# Designing an antibody against a DUF5130 family protein

The target was a DUF5130 family protein from Actinomycetota, or possibly one domain of it.

Target sequence: MLAGDSLTTDDVERIEVTVARERARCGVDFSVYVGALEQGRDTALALHAELGEAADDAVLVAVDPGARSTEIVTGAKARRWVDDRACALAALAMISSLSGGDLVGGICHGLTTLGDQARHPQALHTDQP

Starting antibody Fv, with heavy (H:) and light (L:) chains each numbered sequentially: VH: EVQLVQSGAEVKKPGESLKISCKGSGYTFTSHLIHWVRQAPGQRLEWMGSIFPKSGKPAYNQKFKDRFVFSLDTSVSTAYLQISSLKAEDTAVYYCARSYLQTLNYWGQGTTVTVSS VL: DIQMTQSPSSVSASVGDRVTITCSASQGIRIFLNWYQQKPGKAPKLLIYHAKTLQSGVPSRFSGSGSGTDFTLTISSLQPEDFATYYCQYQYAYVATFGGGTKLEIK

Structure prediction before any mutation:
């Protein structure tokens, strides 16, 4: 997880627990960034690309608390399970909670929404090569 | 105080092999891609490829897929560039650099390699 | 397969001059264009990243502009220590490409 200066140790732990739970539930690798997105989506794209080869399988949830904005970047392979509609719903859920002043709750709500909206082949059709 | 310290200059004959080291310190080594960049005397910077320390998986510029191998030892925070079957045109300075936010923000001091008869 | 074309290949200028160096990408690269300064015998040093953001410690006489395919590095008032070769560089994901370089000579 990538975190900015505004999170306590407890906040980081809450987010990490949620990431692990949603990964276990839906099989998608999530990464979270909290901090400035100076160039908006382009900054989020740069952050996602820093995952290197793992980026293809990863979904980055980036939140700029100062700008009250979110960006969700899906890797090329991850888009099979998390599509643009799922990302749009999660972004709306996060912005709603951020407007209420609940940063960590907003992030966790977004992650849970992504997990709920993700396609679940393991839950319906067991084997993946 | 992020630092990348490379191994010293090498003088080799054609056909020999060498291995350049690049030791990172002052940061979490496994969190950043390492890129390798070559510069022949008087020439432009030439990107050779990159390696992600967390996975150990390299990506190569097509030009450098044959005799050049990137590797790592994460226990000592070190990246390696191995060059086999050295040729005279391999004479160059070889740099390692750390990636962040899609920039090469810290560079090693360079390793000068001379291949001559 | 993105190609970076940098011009001019060299320039001679006097202290106090305004110097402009350009870099063109063969296709759109958004903001993922960086500028480096290299002095003889030294490793390159990052000056500007994401087209226009100054790296920490870089003097304000350096500026970058552009997006998409066409990018510019400007030195507003040349100083003696600016004698160097300048490179533009595209970088995204695990891939990078350098321009051909511009050697700046100070008269």
């Amino acid at each position: 997880m990538l975190a900015g200066d505004s999170l306590t140790t407890d906040d980081v732990e809450r987010i990490e627990v949620t990431v692990a739970r949603e990964r276990a539930r839906c099989g998608v690798d999530f990464s979270v960034y909290v901090g400035a997105l100076e160039q908006g989506r382009d900054t989020a794209l740069a952050l996602h690309a820093e995952l290197g080869e793992a980026a293809d399988d990863a979904v980055l949830v980036a939140v700029d608390p100062g700008a009250r904005s979110t960006e969700i970047v899906t890797g090329a392979k991850a888009r099979r399970w998390v599509d643009d509609r799922a990302c749009a719903l999660a972004a709306l859920a996060m912005i709603s909670s951020l407007s209420g002043g609940d940063l960590v709750g907003g992030i966790c709500h977004g992650l849970t929404t992504l997990g709920d909206q993700a396609r679940h082949p393991q839950a319906l059709h067991t084997d993946q090569p | 105080e992020v630092q990348l310290v490379q191994s010293g200059a090498e003088v080799k004959k054609p056909g020999e092999s060498l291995k350049i080291s690049c030791k990172g310190s002052g940061y979490t080594f496994t969190s950043h891609l390492i890129h390798w960049v070559r510069q022949a005397p008087g020439q432009r910077l030439e990107w050779m490829g990159s390696i992600f320390p967390k996975s150990g998986k390299p990506a190569y510029n097509q030009k450098f897929k044959d005799r050049f191998v990137f590797s790592l030892d994460t226990s000592v925070s070190t990246a390696y560039l191995q060059i086999s079957s050295l040729k005279a045109e391999d004479t160059a300075v070889y740099y390692c650099a750390r990636s962040y936010l899609q920039t090469l923000n810290y560079w090693g001091q360079g390793t000068t390699v001379t291949v001559s008869s | 397969d993105i190609q970076m074309t940098q011009s001019p290949s060299s320039v001679s200028a006097s202290v106090g001059d305004r110097v402009t160096i350009t870099c063109s990408a063969s296709q759109g690269i958004r903001i993922f264009l960086n500028w480096y300064q290299q002095k003889p015998g030294k490793a390159p040093k990052l000056l500007i990243y994401h087209a226009k953001t100054l790296q920490s410690g870089v003097p304000s006489r350096f500026s970058g502009s552009g997006s998409g395919t066409d990018f510019t590095l400007t030195i507003s008032s040349l100083q003696p220590e600016d004698f160097a070769t300048y490179y533009c560089q595209y970088q995204y994901a695990y891939v990078a490409t350098f321009g051909g370089g511009t050697k700046l000579e100070i008269k």

Nothing here was measured experimentally; all structures and binding effects are computational predictions.

## Around the target's A49 and L51

The first design made the substitution L:A93V in CDR-L3, where alanine grazed the target's A49. In the prediction, the variant behaved as a compromised binder. It had no reliable pose, and branched valine may have crowded a spot suited to something small.

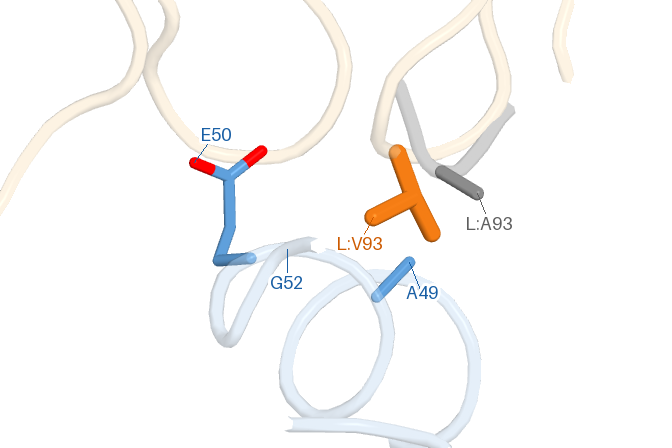
L:A93V laid onto the earlier pose near target A49, E50 and G52, with the old side chain gray, the new one orange and target residues blue. Here and below, any dashes link polar atoms that lie close in one sampled model; the text goes by what most predictions agree on, which may be fewer bonds.

H:F52Y changed a CDR-H2 phenylalanine that rested against target L51. The modelled interface was plausibly more stable, and this became the running best. Tyrosine brushed the target from E50 to E53. Its hydroxyl may have suited that partly polar edge, but such light contacts do not really explain the gain.

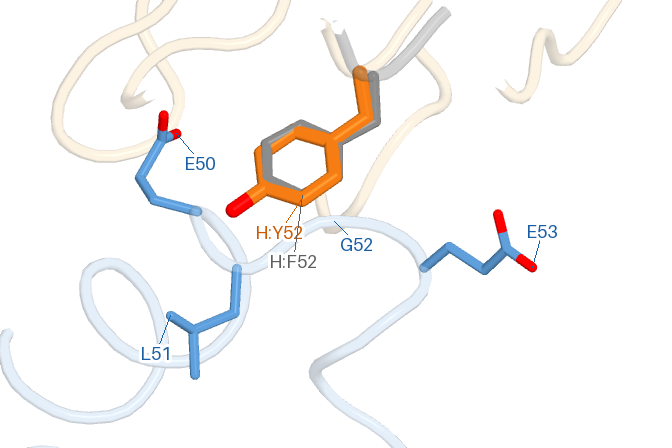
H:F52Y beside target E50, L51, G52 and E53.

## The light chain along Q39 to A49

Next came L:H50N with L:Y92F. The CDR-L2 histidine had a backbone hydrogen bond with target Q39, and the CDR-L3 tyrosine lay against L45 and A49. Introducing the pair brought a steep decline in predicted binding. No dependable pose emerged, and the cost of losing the histidine ring could not be separated from that of losing the tyrosine hydroxyl.

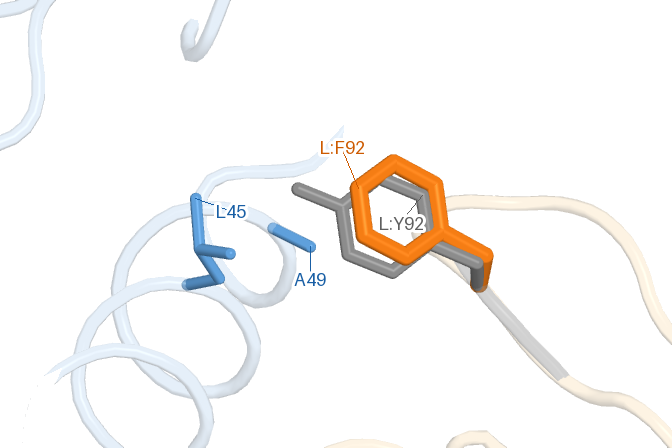
L:Y92F laid onto the earlier pose near target L45 and A49.

L:R30H and L:K52Q replaced a CDR-L1 arginine that touched target L45 and formed a salt bridge with D42, and a CDR-L2 lysine that leaned on Q39. The pair was a large loss for computed binding, and the complex could not be modelled with confidence. Histidine is shorter than arginine and mostly neutral, so it probably gave up the salt bridge, though the lysine's loss may also have mattered.

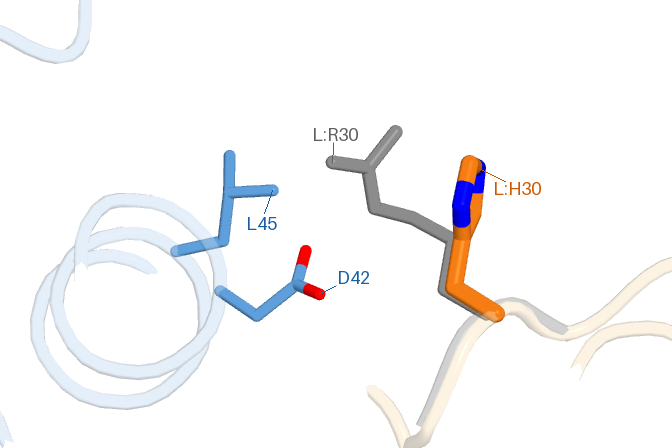
L:R30H laid onto the earlier pose near target D42 and L45.

Another design combined L:I31F, where CDR-L1 met target Q39 and D42, with L:Y49R, at a framework tyrosine just reaching E38. As a variant of the running best, it was predicted to be a much weaker binder. Its placement was uncertain. Arginine might seem a natural partner for E38, but any benefit was perhaps outweighed by the lost tyrosine ring or the bulky phenylalanine.

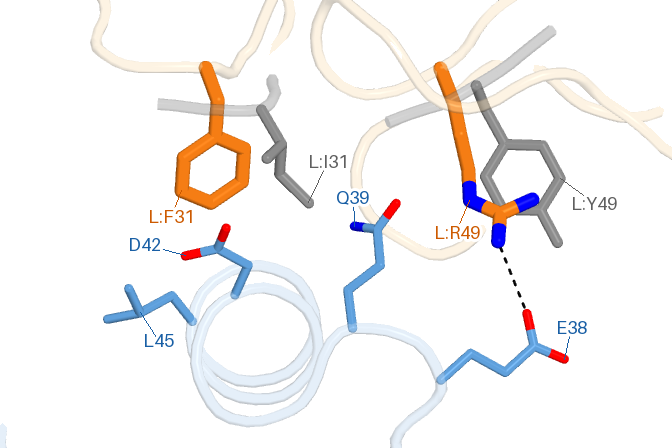
L:I31F and L:Y49R with target E38, Q39, D42 and L45.

## The helix face from D42 to E50

H:Q102R came with L:I31L. The CDR-H3 glutamine sat against target A46 and A49 and hydrogen-bonded to E50 through both backbone and side chain, while the isoleucine contacted Q39 and D42. These substitutions were expected to weaken binding greatly, and no credible pose remained. Arginine may have been too long to lie against the alanines, or leucine's different branching may have spoiled the fit.

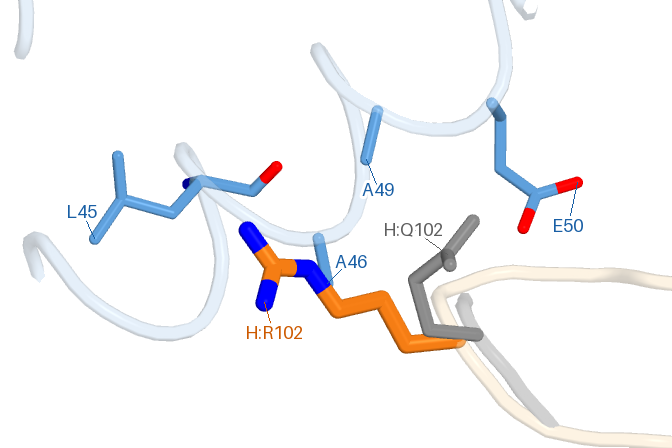
H:Q102R laid onto the earlier pose near target L45, A46, A49 and E50.

H:S31N and L:F32V altered a CDR-H1 serine in slight contact with target E50 and a CDR-L1 phenylalanine covering D42, L45 and A46. This variant behaved as a severely compromised binder in the model, with no settled position on the target. Valine probably left much of the nonpolar patch uncovered, although the asparagine could have contributed.

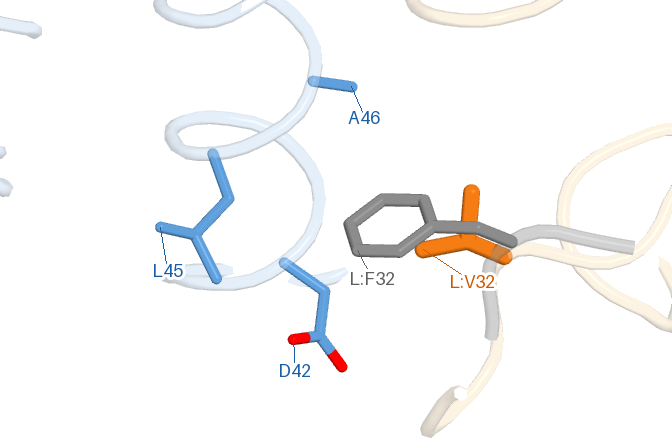
L:F32V laid onto the earlier pose near target D42, L45 and A46.

H:Y52F, at the tyrosine skimming target E50 to E53, was paired with H:L101M, at a CDR-H3 leucine nestled against L47. The computed interface was plausibly far less stable, and no trustworthy pose was found. Phenylalanine merely restored the starting residue, so suspicion fell on methionine, which may have lost leucine's fit while adding no strong polar interaction.

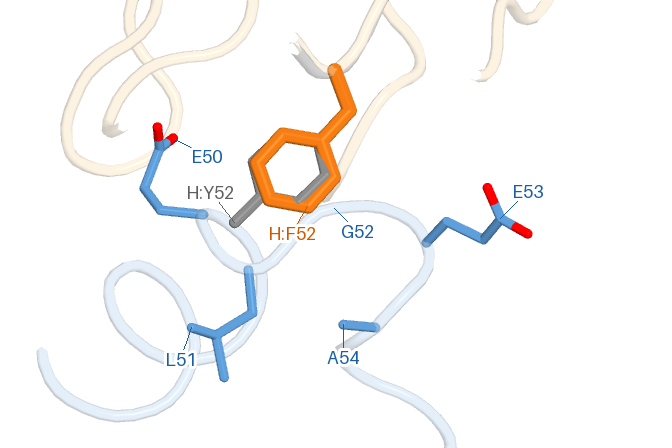
H:Y52F laid onto the earlier pose near target E50, L51, G52, E53 and A54.

L:R30H and L:I31H together replaced the arginine paired with target D42 and the isoleucine against Q39 and D42. Introducing them produced a sharp decline in predicted binding. The pose was again unreliable. Both designs containing L:R30H fared badly, consistent with a need for the salt bridge, but neither tested it alone.

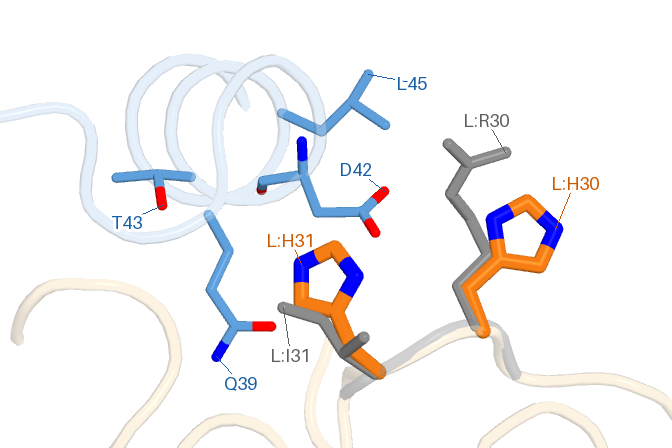
L:I31H and L:R30H laid onto the earlier pose near target Q39, D42, T43 and L45.

## The heavy-chain loops and their neighbors

H:L33Q and H:L101K replaced two leucines, one in CDR-H1 that grazed target G52 and the one against L47. The pair was a gain for predicted binding and became the running best, alongside H:F52Y.

H:K101 kept the L47 contact, formed a salt bridge with E38, and made hydrogen bonds to the target's Y33 and, through the backbone, to E50. H:Q33 lightly touched A49, E50 and G52. Elsewhere, L:Y49 gained a hydrogen bond to E38 and L:Y94 settled against G52, while H:S55 lost its hydrogen bond to E53. Lysine likely suited the site because its hydrocarbon stem could cover L47 while its charged tip reached polar partners, an option methionine lacked. The glutamine may share the credit.

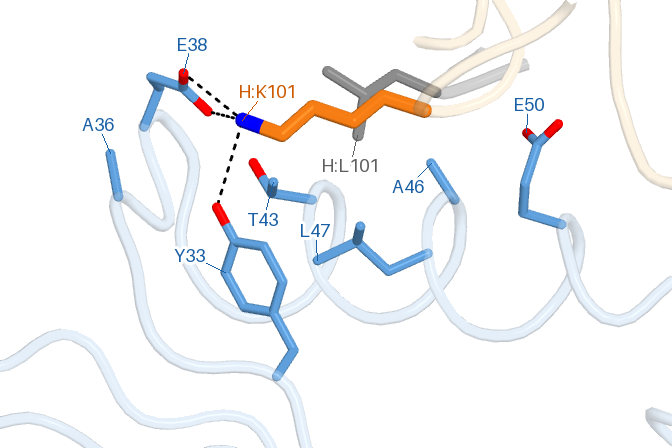
H:L101K among target Y33, A36, E38, T43, A46, L47 and E50.

H:Q102N shortened the glutamine that engaged target A46, A49 and E50, and L:H50Q replaced the histidine with the backbone bond to Q39. As a variant of the running best, this was a weaker binder by prediction. Asparagine retained A46 and the backbone bond to E50 but lost A49 and the side-chain bond. L:Q50 touched Q39 and hydrogen-bonded to T43; H:K101 also reached T43, and L:T53 bonded to Q39. However, L:I31 lost Q39 and L:Y92 lost L45. The new contacts apparently did not make up for a looser hold on the helix.

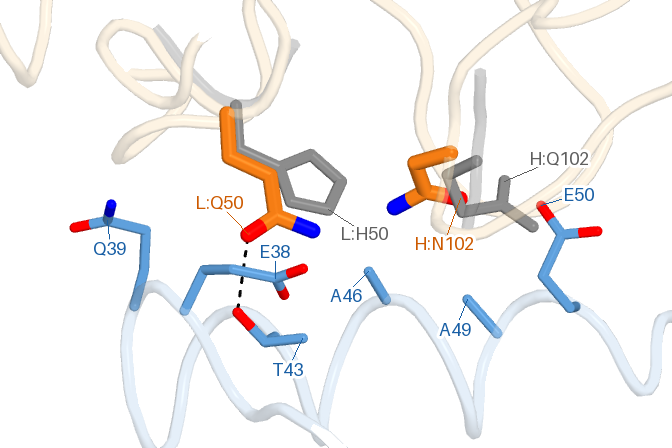
H:Q102N and L:H50Q with target E38, Q39, T43, A46, A49 and E50.

H:Y52F was then combined with L:Y94G. By now the heavy-chain tyrosine rested on target L51, while the CDR-L3 tyrosine lay against G52 and E53 and hydrogen-bonded to the E53 backbone. The pair was expected to improve binding, and both were carried into the running best.

Phenylalanine stayed on L51, while glycine made no lasting target contact. H:Q33 gained a hydrogen bond to the E50 backbone and H:K101 contacted T43, although H:K57 lost its salt bridge with E53. Removing the light-chain ring may have let the heavy chain seat better, but neither substitution was isolated in this background.

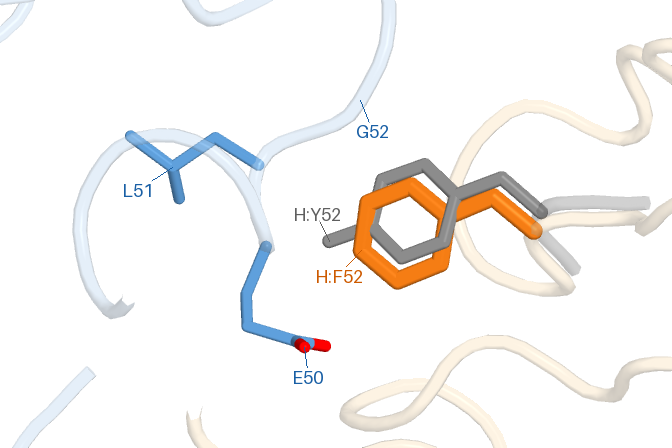
H:Y52F beside target E50, L51 and G52.

## The side chains facing L45 and A46

H:Q102G removed the side chain that met target A46, A49 and E50, while L:F32W enlarged the ring on L45 and A46. The modelled variant behaved as a badly compromised binder and had no convincing pose. Glycine could supply neither glutamine's packing nor its side-chain hydrogen bond, and tryptophan may have been too large.

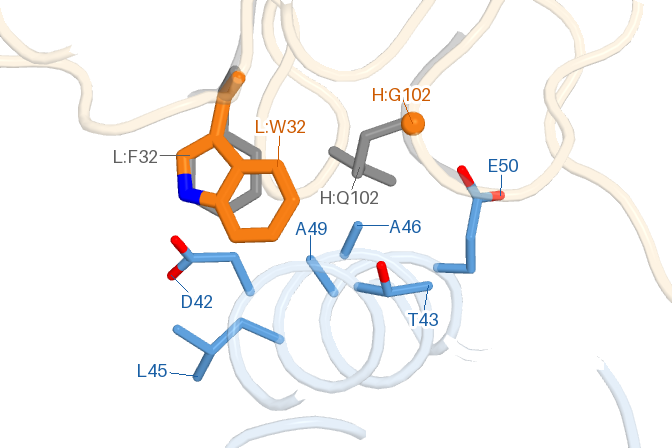
H:Q102G and L:F32W laid onto the earlier pose near target D42, T43, L45, A46, A49 and E50.

L:R30K and L:F32Y made conservative changes to the arginine bridging to target D42 and the phenylalanine on L45 and A46. The predicted interface was plausibly much less stable, with no well-defined pose. Lysine kept the charge but may have missed arginine's geometry, or tyrosine's hydroxyl may have been unwelcome on the nonpolar patch.

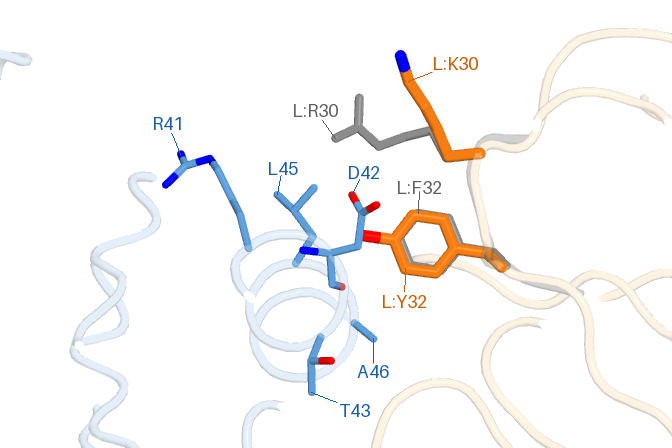
L:F32Y and L:R30K laid onto the earlier pose near target R41, D42, T43, L45 and A46.

## What this target wants

The best design overall carried H:L33Q, H:L101K and L:Y94G, with phenylalanine restored at H:52. It had a confidently modelled interface and was predicted to bind far better than the start.

Final sequence: VH: EVQLVQSGAEVKKPGESLKISCKGSGYTFTSHQIHWVRQAPGQRLEWMGSIFPKSGKPAYNQKFKDRFVFSLDTSVSTAYLQISSLKAEDTAVYYCARSYKQTLNYWGQGTTVTVSS VL: DIQMTQSPSSVSASVGDRVTITCSASQGIRIFLNWYQQKPGKAPKLLIYHAKTLQSGVPSRFSGSGSGTDFTLTISSLQPEDFATYYCQYQYAGVATFGGGTKLEIK

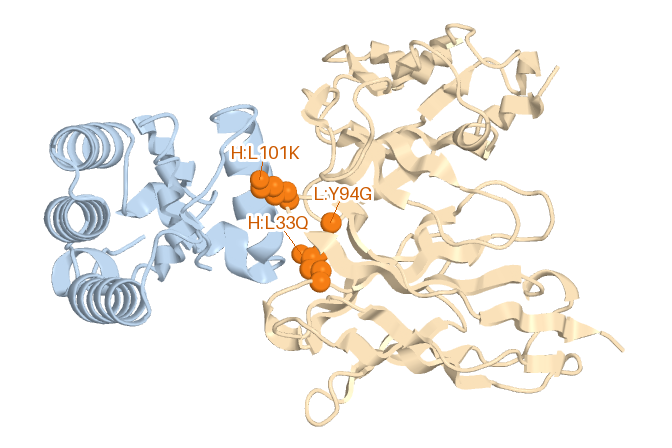
The final complex, with the target pale blue, the binder pale orange and side chains that differ from the start as orange spheres.

The predictions favor a binder that covers the helix's nonpolar face and satisfies the acidic residues around it. That meant aromatic rings at L:F32 and L:Y92 for target L45, A46 and A49, and at H:52 for L51, where the choice of phenylalanine or tyrosine seemed to depend on context. Long, positive side chains served at H:K101, which crossed L47 to reach E38, and at L:R30, opposite D42. Target E50 took hydrogen bonds from H:Q102, H:S99 and H:Q33, while L:Y49 and L:T53 held the E38–Q39 loop. A large side chain at L:94 appeared dispensable.

The predictions argue against valine at L:93, methionine at H:101, and replacing H:Q102 or any of L:R30, L:I31 and L:F32, even conservatively. Most of those warnings come from paired substitutions, so they mark sensitive regions more firmly than individual residues.